The target is a DUF261 family protein from Treponema: MKKIQDLTAEYAKKVPAEFAENLCLFFCYNYCKGKVFKDAKEAFDEAEKARLKGYLGDDGYVLNAEAVLKEGNAYRWSVTKEKITSIEKIEKLTPVCFEHNGYAHWVVVENGKIVFNSLENSVCVKYGKPTSSRVIRQLDL

The starting minibinder is: QVTLEDLFEHKGGANFDDADGEGEEALRRPMPKEKAERYALMASHPRYARFVSPPTLERARRALAQ

Backbone model:
Amino acid sequence: MKKIQDLTAEYAKKVPAEFAENLCLFFCYNYCKGKVFKDAKEAFDEAEKARLKGYLGDDGYVLNAEAVLKEGNAYRWSVTKEKITSIEKIEKLTPVCFEHNGYAHWVVVENGKIVFNSLENSVCVKYGKPTSSRVIRQLDL
Amino acid sequence: QVTLEDLFEHKGGANFDDADGEGEEALRRPMPKEKAERYALMASHPRYARFVSPPTLERARRALAQ
């Protein structure tokens, strides 16, 4: 069954592929804050809104992780970048990058397991290794 | 030469995190010429121009002037 990034890319066929194919980290942050997209249209509209606000680049890169997390709630957020070599010790919801042959894909890990993947099939997850994580903290006011 | 068809070719997504900074640091990185050609093509087309922000177009034009 196709996943949210697959469906968003299919929905967005009239949109250049460079944006629609690079939304995995954006989807990971939305998953970590509890957002569930109803359909590909809502997912694309939210990504496009984030791009227009400058939180994503035109190529889907996350330029402002805290702003993506902040959207739609009252919380404040902090994101710390970490290099990793395994996911075994990751306990809390954490975006993790898997790399394979110069390609990268982000998933969410909880209790040492992948709990969210925006693509049905990813060669990075299947054949690659974890390389980086984004540690998310929800801050008090 | 980059064509309109190239803009819609889905290559199996990878989101490289250019993660060393937020905001402007990602925009200061050199843009590969083929990527710059795609953005210049989009910017010149009435239907696709809206997908190219001013900072991206400036980066693309700078890369193509090299």

All structures and binding effects described here are computed, not measured.

The first mutant changes F to A at position 16 and D to W at position 18, in a binder loop. Both original residues touch target Y61, and F16 also covers target G102 through A104. The pair is expected to enhance affinity and becomes the baseline. A16 makes a backbone hydrogen bond with target G102, while W18 rests on target Y61 and hydrogen-bonds to D59. The smaller alanine may let the loop settle closer, though either substitution could be responsible.

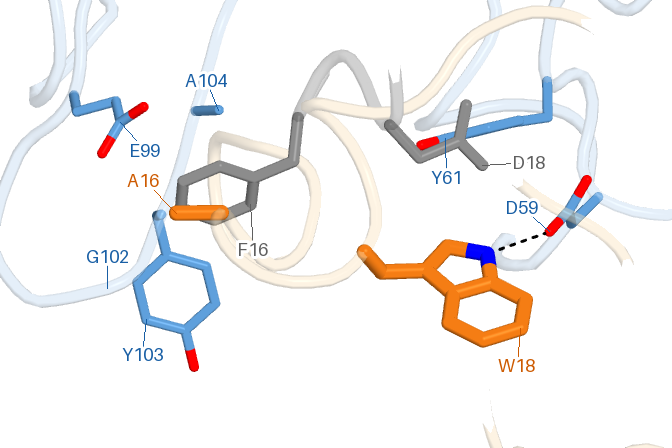
Substitutions to A16 and W18 near target Y61 and G102, with the old binder overlaid on the new pose, old side chains gray, new ones orange and target residues blue. In every panel, a dashed line is a polar contact in that particular model; a bond that most other predictions lack is treated as absent in the text.

Next come K to Y at position 11, A to D at 16, E to W at 22 and L to W at 27. The three loop residues contact target E21, G102 and R134, respectively, and L27 in helix 2 touches target L63. Predicted affinity falls sharply, so the baseline stays. No reliable pose emerges, but losing the R134 salt bridge and putting an acid near target E99 are plausible costs.

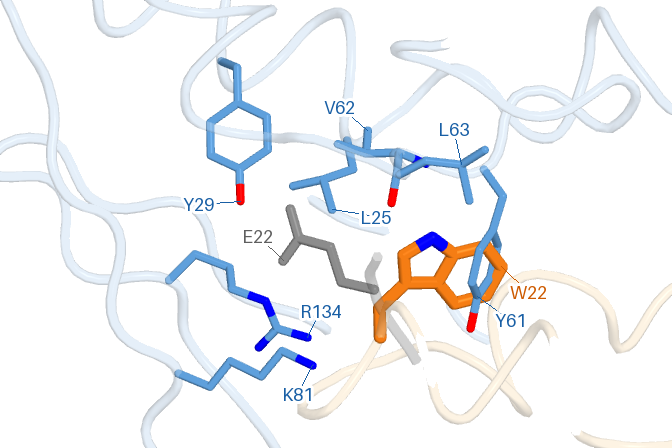
E to W at position 22, overlaid on the baseline pose near target Y29 and R134.

Another mutant combines H to Y at position 10, A to M at 16, E to L at 22 and Y to N at 39. Besides the loop contacts at 16 and 22, this involves H10, against target A17 and E21, and helix 3's Y39, against target E18 and D58. The set is expected to reduce affinity greatly. The binder cannot be placed confidently, and no substitution can be singled out.

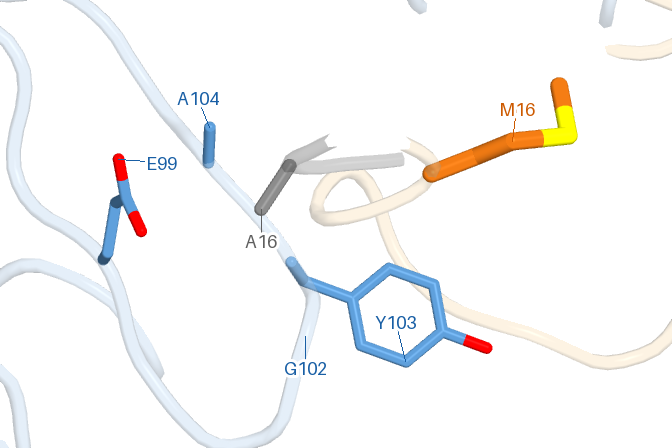
A to M at position 16, overlaid on the baseline pose near target E99 and Y103.

F to L at position 8 is paired with A to V at 16. In helix 1, F8 lies across target K13, V15 and P16, while A16 meets target G102 and Y103. Affinity is expected to drop. V16 keeps alanine's contacts, but L8 only grazes the target, suggesting that lost aromatic packing matters. Binder G13 also loses its backbone hydrogen bond to target E21.

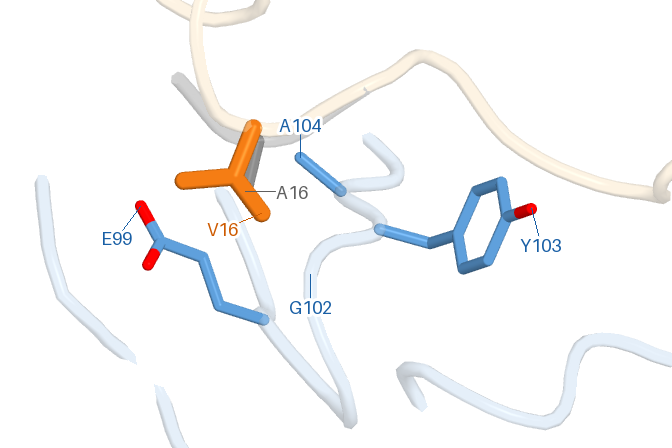
A to V at position 16, beside target E99, G102 and Y103.

The next mutant has Y to H at position 39 and R to E at 50. Y39 hydrogen-bonds to the backbone of target D59, and loop residue R50 makes a backbone hydrogen bond to target R51. A large reduction in affinity is predicted. Without a dependable pose, the cause remains open.

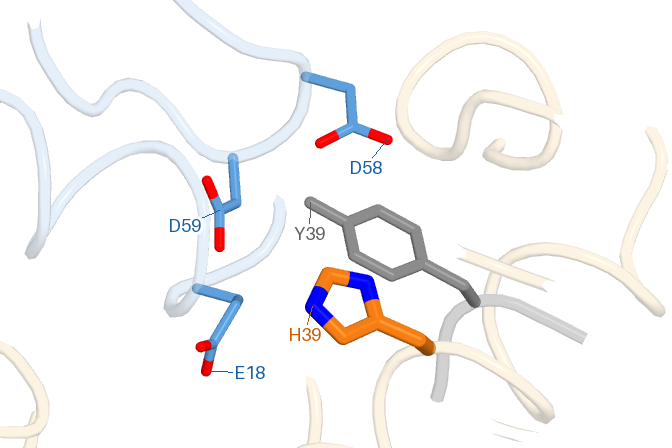
Y to H at position 39, with target E18, D58 and D59.

L to Y at position 7 comes with L to I at 27. Helix 1's L7 shares a backbone hydrogen bond with target A17, and L27 leans on target L63. Together they are expected to reduce affinity severely. The pose is uncertain; tyrosine's bulk or isoleucine's branching might disturb the helices.

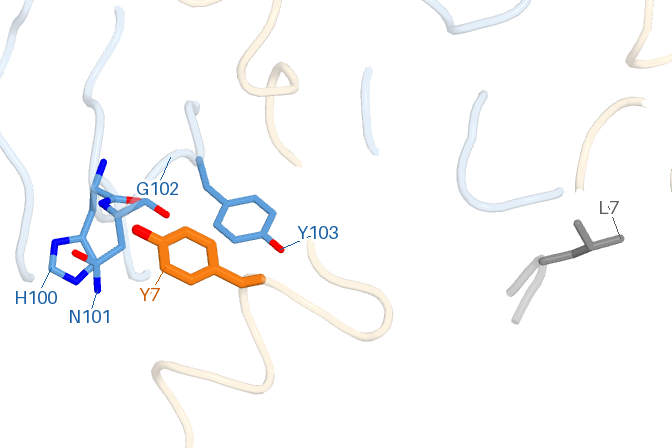
L to Y at position 7, overlaid on the baseline pose near target H100 through Y103.

E to L at position 22 and Y to N at 39 now appear on their own, replacing the partners of target R134 and of target E18, D58 and D59. Predicted affinity drops steeply, with no trustworthy pose. This pair thus suffices for a loss like that of the earlier four-substitution mutant, though each one's share is unknown.

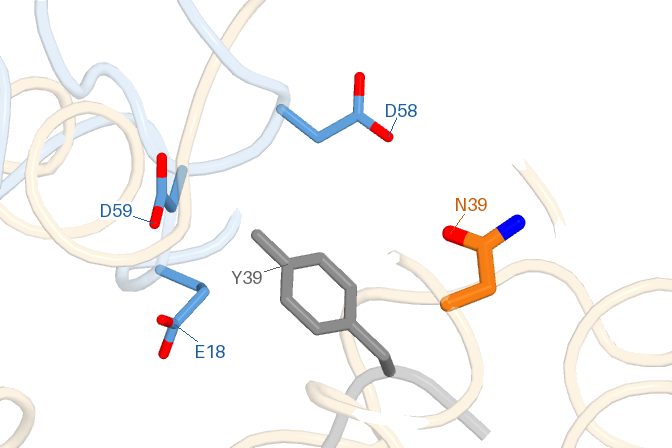
Y to N at position 39, overlaid on the baseline pose near target E18, D58 and D59.

M to L at position 42 alters a helix 3 residue resting on target P16. This is expected to reduce affinity. Leucine still reaches P16, but the bond from binder G13 to target E21 disappears. Flexible methionine may seat the binder better than a branched side chain.

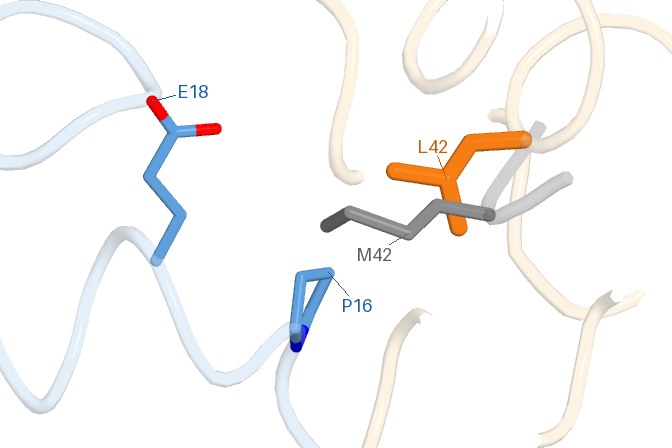
M to L at position 42, beside target P16 and E18.

F to S at position 8 and K to R at 11 replace the ring over target P16 and a loop lysine touching target E21 and Y103. Modelled affinity declines. R11 forms salt bridges with target E18 and E21, but S8 makes little contact, again pointing to the value of the ring.

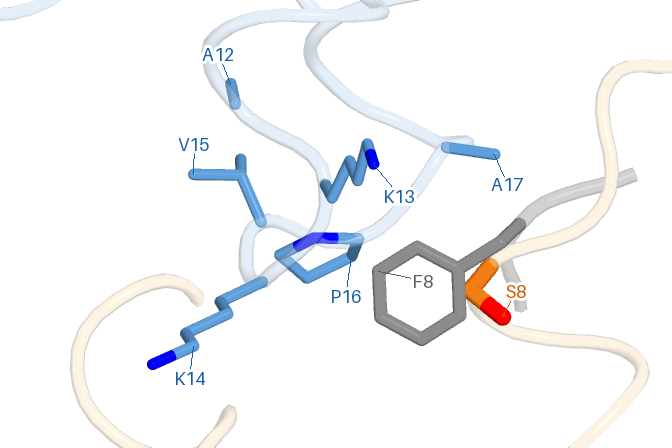
F to S at position 8, along target A12 through A17.

R to A at position 38 replaces a helix 3 residue that forms a salt bridge with target E18. The expected effect is reduced affinity. Alanine makes no lasting contact, so the missing charge pair is the likely cause.

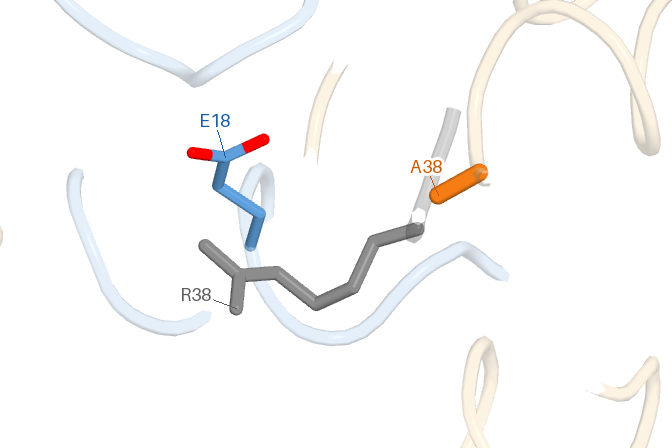
R to A at position 38, opposite target E18.

G to R at position 13 adds a side chain where the loop backbone bonds to target E21. This mutant is expected to reduce affinity. Arginine lies against target Y103 and hydrogen-bonds to it, but the E21 bond is lost, perhaps because it needs a conformation that glycine adopts easily.

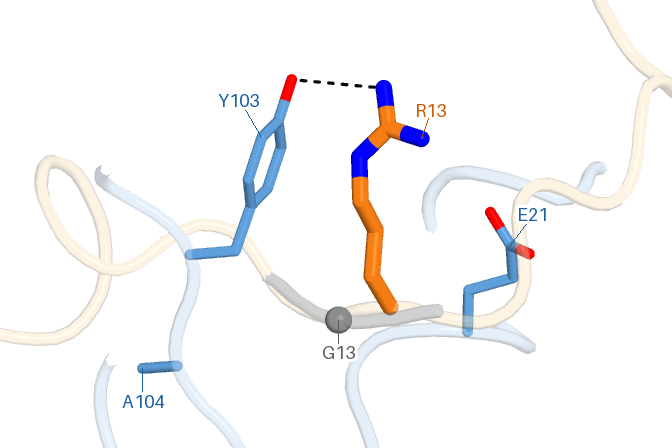
G to R at position 13, near target E21 and Y103.

The next mutant carries H to F at position 10, G to L at 21, A to L at 26 and Y to F at 39. H10 touches target A17 and E21, and Y39 target E18, D58 and D59; loop residue G21 and helix 2's A26 have no stable partners. The combination is expected to enhance affinity greatly and becomes the baseline. F10 additionally reaches target A9 and A20, and L26 covers target Y61 and L63. F39 keeps its packing without the hydroxyl, while L21 merely brushes target R134. Added hydrophobic burial probably helps, although no substitution is tested alone.

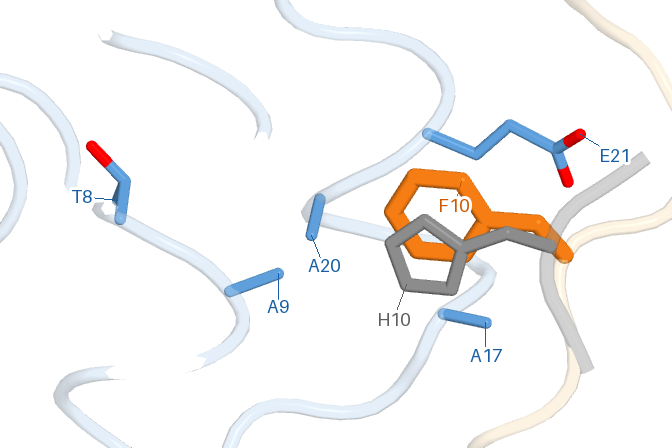
H to F at position 10, among target A9, A17, A20 and E21.

On this background come F to Y at position 8, F to K at 10, N to Q at 15 and F to R at 39. The rings contact target P16, A20 and D58, respectively, and N15 makes a backbone hydrogen bond to target Y61. Affinity is predicted to fall substantially. No convincing pose results, but charges plausibly fit poorly where rings were packed.

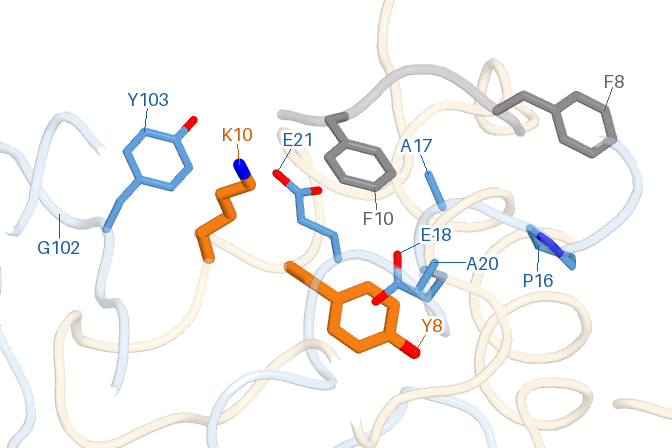
Substitutions to K10 and Y8, overlaid on the baseline pose near target P16, A17 and A20.

D to E at position 20 lengthens a loop residue that forms salt bridges with target K81, K83 and R134 and hydrogen-bonds to S132. One extra methylene is expected to reduce affinity sharply. E20 loses all these salt bridges and sits near the like charge of target E99, suggesting that reach matters as much as charge.

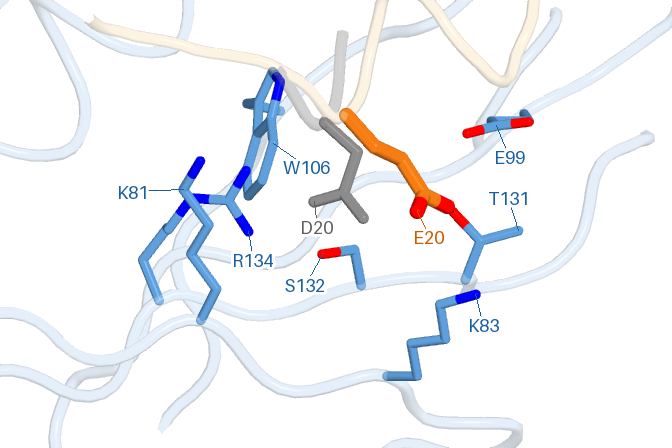
D to E at position 20, among target K81, K83, E99 and R134.

R to E at position 47 reverses a loop charge lying against target K14. This is expected to enhance affinity, and it joins the baseline. E47 has no persistent target contact, so the gain probably comes from relieving repulsion.

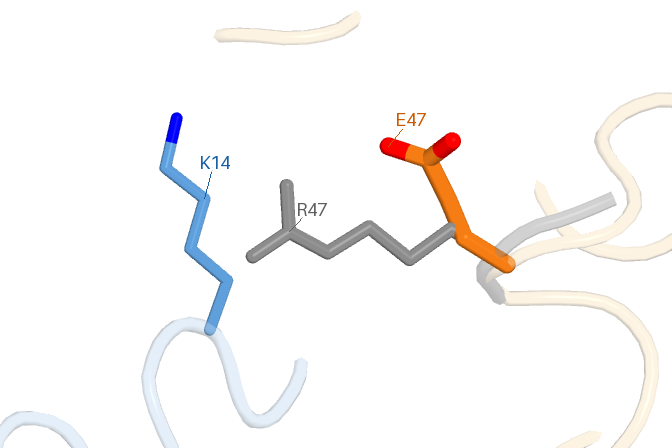
R to E at position 47, near target K14.

G to E at position 13 and W to D at 18 alter the loop's contacts with target E21 and Y61, respectively. Reduced affinity is predicted. E13 gains hydrogen bonds around target S122 through C124, and D18 still touches target Y61, but binder positions 12 and 13 lose their backbone bonds to target E21. The loop may be displaced, though removing tryptophan could also contribute.

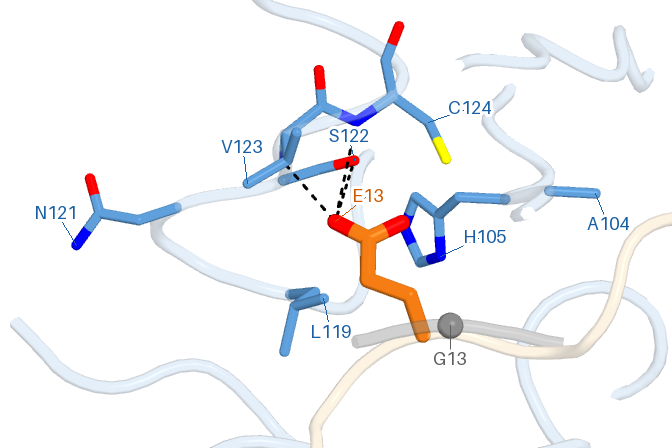
G to E at position 13, beside target H105 and S122 through C124.

The best design carries F10, A16, W18, L21, L26, F39 and E47, with a confidently modelled interface and much higher expected affinity than the start: QVTLEDLFEFKGGANADWADLEGEELLRRPMPKEKAERFALMASHPEYARFVSPPTLERARRALAQ

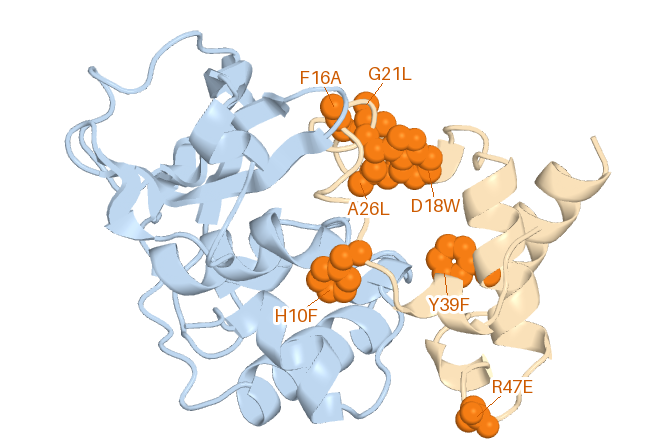
The final complex, with the target pale blue, the binder pale orange and substituted side chains as orange spheres.

The predictions favor a binder with phenylalanine at 8 and 10 and methionine at 42, covering the target's patch around P16, A17 and A20. The best design also places F39 against target E18 and D58, and W18, L26 and L27 over target Y61 and L63. Its long loop appears to need glycine at 13 and is well served by alanine at 16, both making backbone hydrogen bonds.

Among charged residues, the predictions favor aspartate at 20 for target K81, K83 and R134, probably supported by binder E22, and basic residues in helix 3 facing target E18. They argue against lengthening D20, shrinking F8, removing R38, putting charges in place of the packed rings, or setting a positive charge beside target K14.